# A minibinder against RuvC

The target is the crossover junction endodeoxyribonuclease RuvC from Bdellovibrionota.

Target sequence: MKILGIDPGSRKAGWALIEKNGRKITYLASGTLRYDKIDNFMDRLAVIYNSLEELMNEYAPDEVSVESLIYVKSVTSLAKLAQARGAMLAAVLQTHQGKVFEYSPNLIKSAVSGYGHSDKAAIEKSLRMIFGSIEFSSSDESDALAIALCHSLNTGKVSVQNKSIKSKSRSLKSVFKDRV

Starting binder sequence: DEMRRIYERYSKELMRRKKAALGAGDLAGAEHYRLLLRRLLQAFKAYKRSGDAEAFLREAESLISQ

Backbone model:
Amino acid sequence: MKILGIDPGSRKAGWALIEKNGRKITYLASGTLRYDKIDNFMDRLAVIYNSLEELMNEYAPDEVSVESLIYVKSVTSLAKLAQARGAMLAAVLQTHQGKVFEYSPNLIKSAVSGYGHSDKAAIEKSLRMIFGSIEFSSSDESDALAIALCHSLNTGKVSVQNKSIKSKSRSLKSVFKDRV
Amino acid sequence: DEMRRIYERYSKELMRRKKAALGAGDLAGAEHYRLLLRRLLQAFKAYKRSGDAEAFLREAESLISQ
Repeated sequence: MKILGIDPGSRKAGWALIEKNGRKITYLASGTLRYDKIDNFMDRLAVIYNSLEELMNEYAPDEVSVESLIYVKSVTSLAKLAQARGAMLAAVLQTHQGKVFEYSPNLIKSAVSGYGHSDKAAIEKSLRMIFGSIEFSSSDESDALAIALCHSLNTGKVSVQNKSIKSKSRSLKSVFKDRV
Repeated sequence: DEMRRIYERYSKELMRRKKAALGAGDLAGAEHYRLLLRRLLQAFKAYKRSGDAEAFLREAESLISQ
């Protein structure tokens, strides 16, 4: 099974492709989609869509994994990230309906390094221990690889990882099923 | 996996045709190839679910001939 991880951003995005065969997880490819030189944000959304469509056509993954949208430091940044992420998902869902999975940042970190609050350096070290020596062109690639790895550890039964993540509040009580 | 290699070959050719159409300013041609690429990927995804290689090959051959 081939899993594509996507680390969305309003200026650039990381992607990584892995293969899961039983318990064997293999790195296949990764890269960075750059659209930060396109000043008009609406024009950028069109490029984002086309780039994701081309990525799906090139690699034809079985499943796609993305990071959940979580509050960021500003409303403006959140709005841009949400729009960019919407354009990406619209492109992916043309061919991958029911095959796109979301994971929280803390769940991704916990799955990769065992600690939900691990820093970037710890995550990259864990990835190198798992996949061997990989030369990333950016931290977006390593983030995307972590997102793909997280999904590969949760394939088939999301409830296994859901039990390791506790609800912080009864008002957020939900039947966990890849929340978002 | 023989069907994945066929998919990759046909996808690469349709992408080449789309690029050529864009470079010539043929926007209608580029859109035509974009839609064929989508159908090819949908056909490959359907093959991955069903295992029906003959259905995939028929659709792929039809798409590459357009």

All structures and binding changes described here are computed predictions, and none has been checked by experiment.

## Around the target's Ala60

The first variant changes Tyr7 to Met in the binder's first helix, and the modelled interface deteriorates sharply. Tyr7 hydrogen-bonds to the backbone of target Asn57 and rests against target Ala60. With methionine, no reliable binding pose emerges, perhaps because it offers neither the ring nor the hydroxyl. The starting sequence remains the working design.

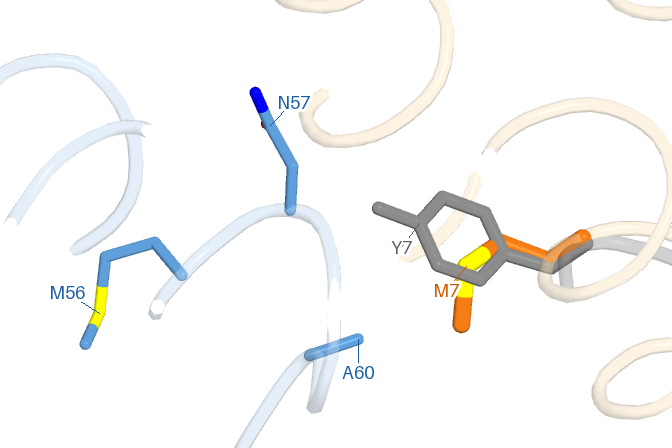
Tyr7 to Met, overlaid on the earlier pose, with the old side chain gray, the new one orange, and target Met56, Asn57 and Ala60 blue. Dashes in these pictures mark polar contacts in a single prediction; a bond that most other predictions lack is treated as absent in the text.

Leu41 to Arg, in the binder's second helix, is predicted to diminish binding greatly. Leucine nestles against target Met56, Ala60 and Thr95, whereas the variant cannot be placed with confidence. This largely nonpolar patch probably cannot accommodate a long, charged side chain. Leu41 stays.

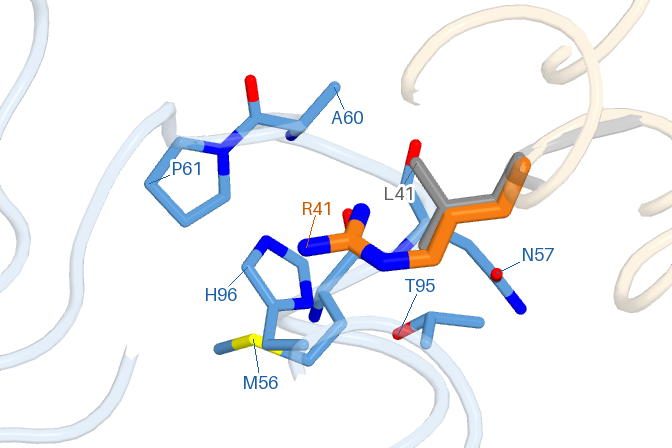
Leu41 to Arg, overlaid on the earlier pose, with target Met56, Ala60, Thr95 and His96.

## The second helix and the target's loops

Gln42 to Ile and Lys48 to Arg come together, and the modelled interface improves. Position 42 trades a hydrogen bond to the backbone of target Gln94 for packing against target Thr95, whose methyl group suits a nonpolar neighbour. Position 48 keeps its salt bridge to target Asp62. Either replacement could be responsible, and both enter the working design.

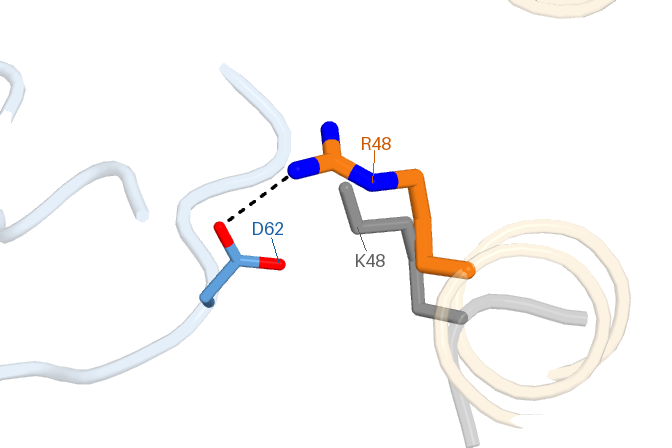
Lys48 to Arg beside target Asp62.

Lys45 to Gln is predicted to boost binding. Lysine hydrogen-bonds to the backbone of target Asp62 and lies against target His96; glutamine keeps that packing and bonds to the histidine instead. Binder Leu41 now also reaches His96, and binder Arg38 regains a hydrogen bond to target Tyr49 seen in the starting design. A closer fit around the histidine may explain the gain, and Gln45 is carried forward.

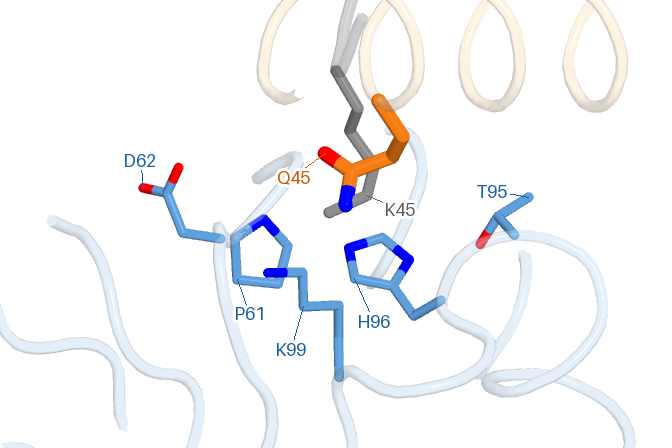
Lys45 to Gln with target Asp62, Thr95 and His96.

With Arg48 to His, the modelled interface deteriorates. Arginine packs against target Asp62, forms a salt bridge with it, and bonds to the target backbone at Ala60 and Pro61. Histidine manages only a hydrogen bond to Asp62, probably because it is shorter and mostly uncharged. The working design keeps Arg48.

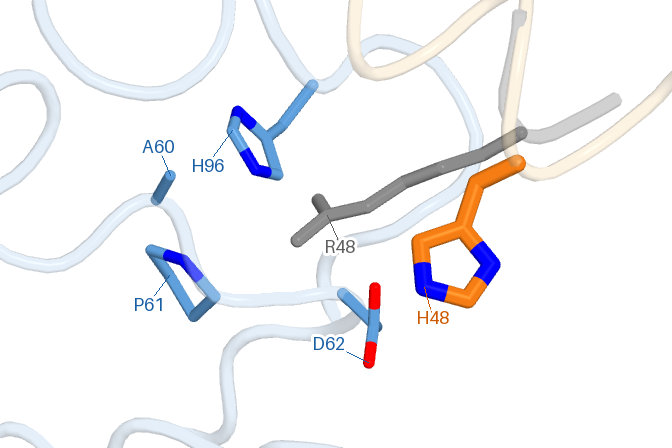
Arg48 to His with target Ala60, Pro61 and Asp62.

Pairing Ile42 to Val with Phe44 to Ile is predicted to diminish binding substantially. Valine loses the contact with target Thr95, and Ile44 only grazes target Ala60, where the phenylalanine had packed. Binder Arg4 also loses its packing and backbone bonds, and new contacts from binder Lys18, Arg38 and Gln45 do not compensate. The smaller side chains seem to leave the interface underfilled, though their effects cannot be separated. Neither is kept.

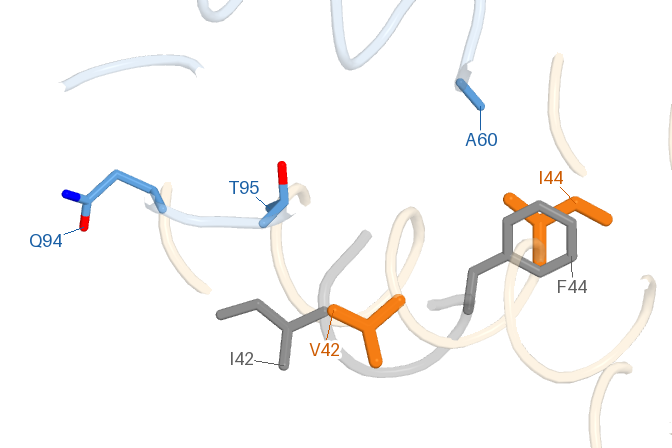
Ile42 to Val and Phe44 to Ile with target Ala60, Gln94 and Thr95.

## Near the target's Lys2 and Lys99

Arg4 to Leu, early in the first helix, leaves predicted binding about the same. Arginine bonds to the target backbone at Tyr59 and Ala60, but also lies against the like-charged target Lys2, which leucine hardly reaches. Binder Ser11 and Arg48 lose backbone bonds, and binder Gln45 switches its hydrogen bond from target His96 to the backbone of target Pro61. Relief from repulsion may offset the losses. The working design is unchanged.

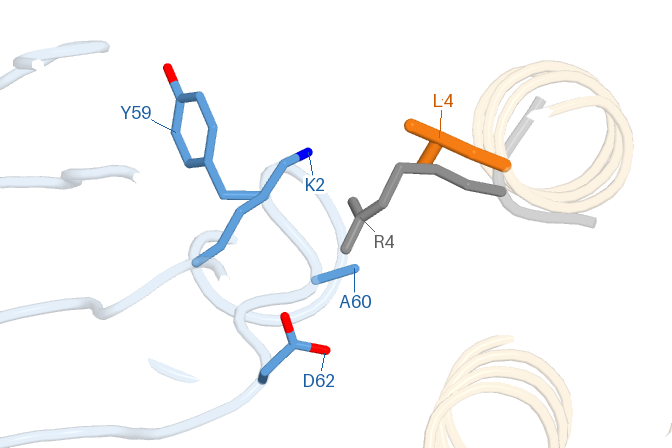
Arg4 to Leu with target Lys2, Tyr59 and Ala60.

The next variant combines Gln45 to Arg with Arg49 to Glu in the second helix, and the modelled interface improves. Arg45 still packs against target His96, but its hydrogen bond goes to the backbone of target Thr95. Glu49 makes little contact with target Lys99, yet the replacement removes a positive charge beside it. The new bond, reduced repulsion or both may outweigh binder Arg48 losing its backbone bonds and packing. Both replacements are adopted.

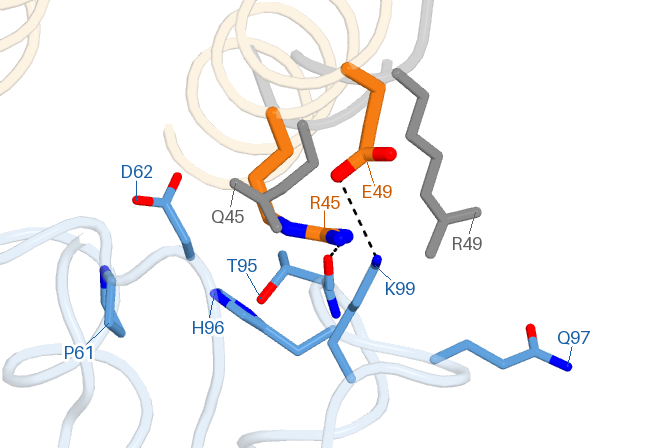
Gln45 to Arg and Arg49 to Glu with target Thr95, His96 and Lys99.

## The target helix bearing Glu53 and Asn57

Tyr7 to Ala is predicted to diminish binding severely. Alanine makes no lasting contact, giving up both the backbone bond to target Asn57 and the packing against target Ala60. New salt bridges from binder Arg4 to target Asp62 and binder Glu8 to target Lys2 do not make up for this. As with methionine, the result suggests a need for tyrosine's ring, hydroxyl or both, and Tyr7 stays.

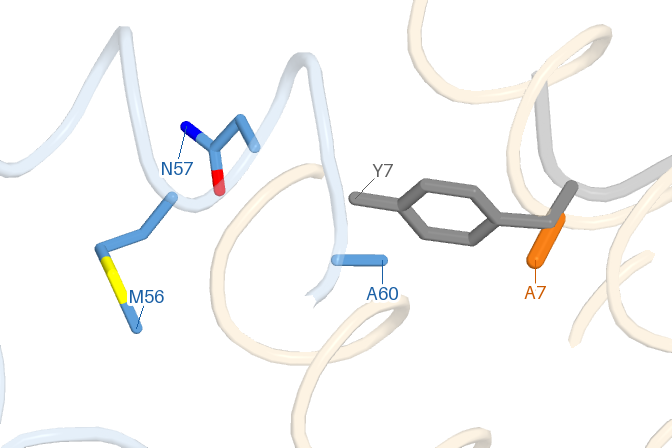
Tyr7 to Ala with target Met56, Asn57 and Ala60.

On changing Arg38 to Leu in the second helix, the modelled interface deteriorates greatly. Arginine ties two target helices together, with a salt bridge to Glu53, hydrogen bonds to Tyr49 and Gln94, and packing against Gln94. Leucine's side chain can supply none of the polar links. The variant has no dependable pose and is dropped.

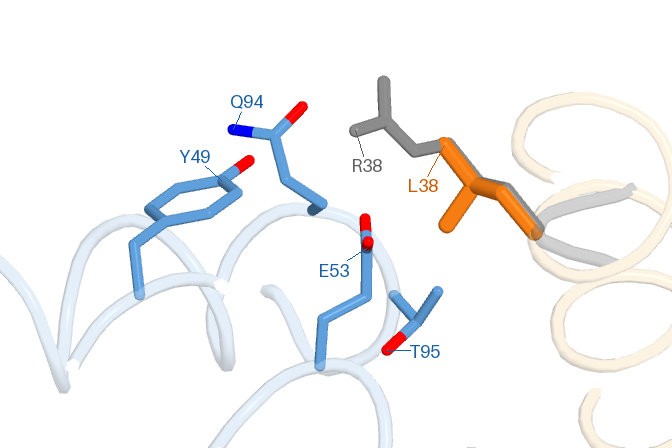
Arg38 to Leu, overlaid on the earlier pose, with target Tyr49, Glu53 and Gln94.

Arg38 to Phe together with Phe44 to Leu is predicted to diminish binding steeply. Again the binder cannot be placed reliably. Phenylalanine brings bulk without arginine's charge or hydrogen-bond donors, while leucine removes the ring that lay against target Ala60. Both may contribute, and neither is retained.

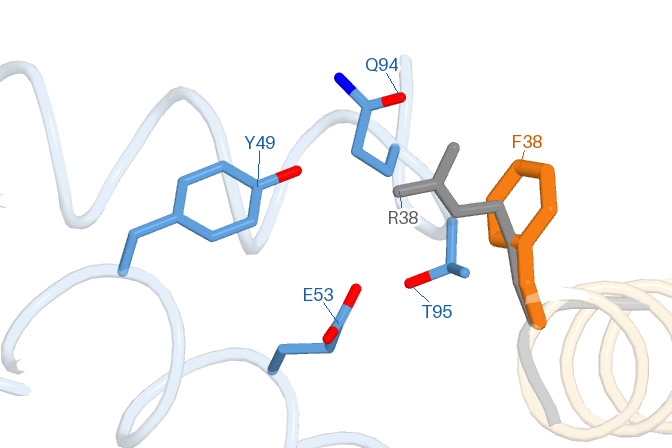
Arg38 to Phe, overlaid on the earlier pose, with target Tyr49, Glu53 and Gln94.

With Arg34 to Glu and Leu37 to Thr, earlier in the second helix, the modelled interface deteriorates drastically. Arg34 packs against target Glu53 and forms a salt bridge with it, while Leu37 only brushes target Asn57. The variant yields no trustworthy pose and is set aside. Repulsion between the glutamates is a plausible cause, though threonine may also weaken the helix.

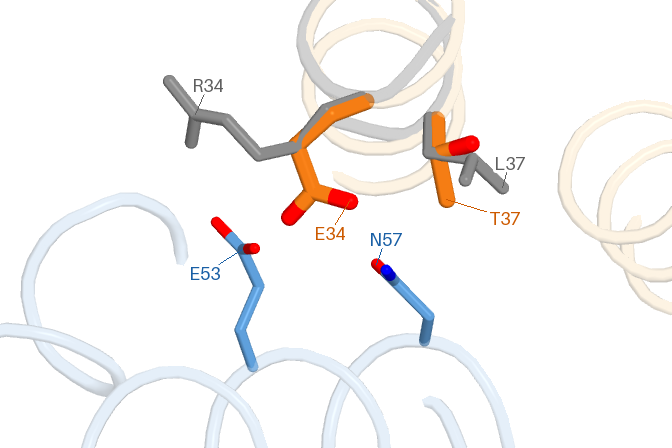
Arg34 to Glu and Leu37 to Thr, overlaid on the earlier pose, with target Glu53 and Asn57.

A variant carrying Arg38 to Gln and Glu49 to Asp is predicted to diminish binding. In place of arginine's polar network, glutamine has only glancing contact with target Glu53, Gln94 and Thr95. Asp49 gains a salt bridge to target Lys99, which apparently cannot cover the loss. The working design keeps Arg38 and Glu49.

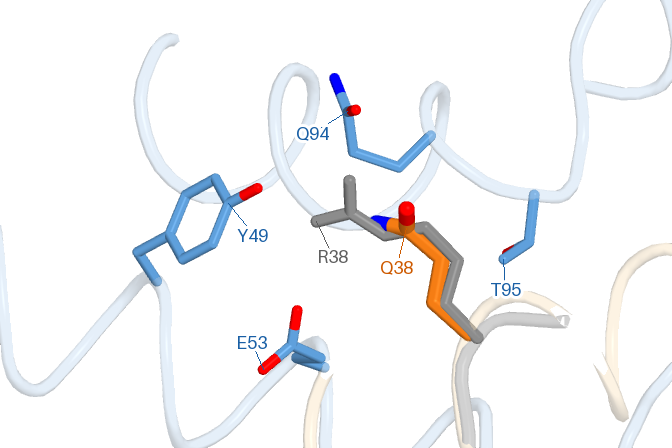
Arg38 to Gln with target Tyr49, Glu53, Gln94 and Thr95.

## The target's backbone and Glu53

Arg45 to Pro makes the modelled interface deteriorate sharply. The backbone bond to target Thr95 and the packing against target His96 give way to faint contact with His96 and nearby Lys99. Binder Arg38 also loses its links to target Tyr49 and Glu53. Proline lacks a backbone amide hydrogen and may distort the second helix, which would explain losses two turns away. Arg45 stays.

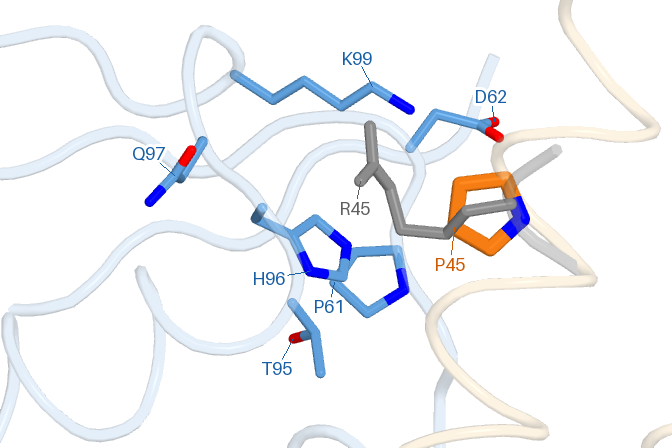
Arg45 to Pro with target Thr95, His96 and Lys99.

Ser11 to Thr in the first helix, combined with Arg34 to Gln, is predicted to diminish binding greatly. Threonine leans against target Asn57 without serine's bond to its backbone, and glutamine still packs against target Glu53 but cannot form the salt bridge. Binder Lys18 loses its salt bridge to target Glu54, and binder Arg38 its hydrogen bonds to target Tyr49 and Gln94. Packing seems a poor substitute for polar bonds here, and the pair is rejected.

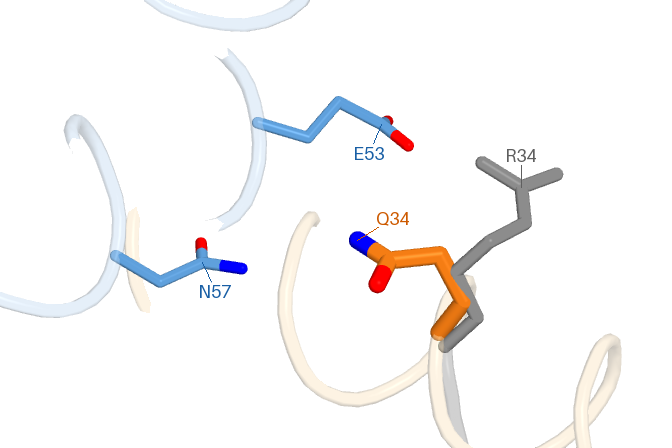
Arg34 to Gln with target Glu53 and Asn57.

When Arg4 to Leu accompanies Arg34 to Gln, the modelled interface deteriorates severely. The variant removes the side chains that bond to the target backbone at Tyr59 and Ala60 and pair with target Glu53, and no convincing pose results. Arg4 to Leu alone was roughly neutral in an earlier working design, which points toward position 34, although a combined effect is possible. Neither replacement is kept.

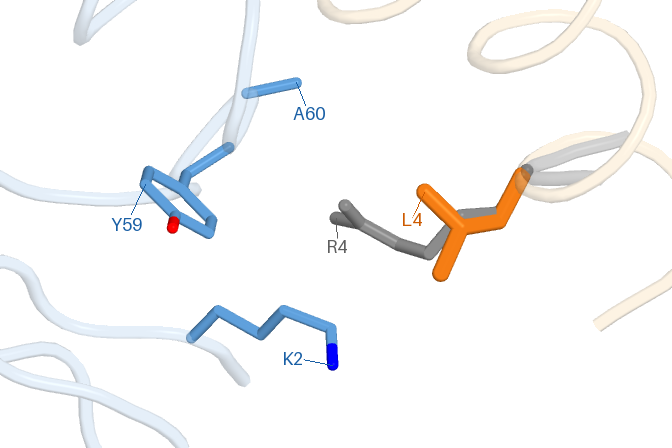
Arg4 to Leu, overlaid on the earlier pose, with target Lys2, Tyr59 and Ala60.

## The whole interface

The best design overall carries Gln42 to Ile, Lys45 to Arg (by way of Gln), Lys48 to Arg and Arg49 to Glu. Its interface is modelled with confidence, and it is predicted to bind far better than the starting design.

Final binder sequence: DEMRRIYERYSKELMRRKKAALGAGDLAGAEHYRLLLRRLLIAFRAYRESGDAEAFLREAESLISQ

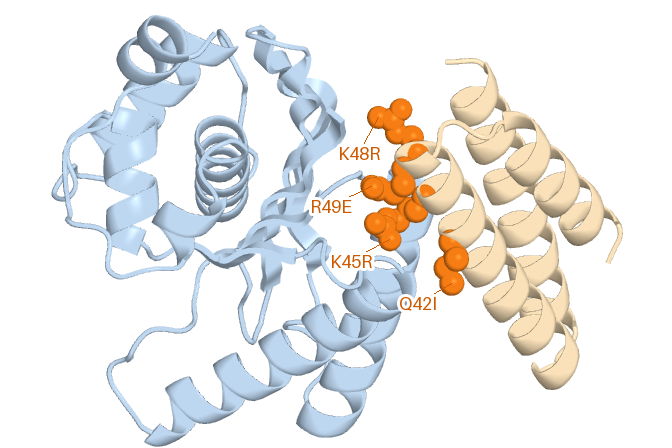
The final complex, with the target pale blue, the binder pale orange and the side chains that differ from the start as orange spheres.

The predictions favor a nonpolar centre flanked by polar anchors. Binder Leu41 covers target Met56, Ala60, Thr95 and His96, supported by binder Ile42 and Phe44. The target's acidic residues call for long, positive side chains on the binder: Arg34 and Arg38 facing Glu53, Lys18 facing Glu54, and Arg48 facing Asp62. The target backbone offers further grip, at Asn57 for binder Tyr7 and Ser11, and at Thr95 for binder Arg45. Binder position 4 appears more tolerant, and glutamate at position 49 seems preferable to arginine beside target Lys99, though that replacement was never tested alone.

The predictions argue against putting charge at binder position 41, shrinking positions 42 and 44 together, giving up Tyr7, or placing proline at position 45. They also disfavor every variant that removes the positive charge at position 34, 38 or 48.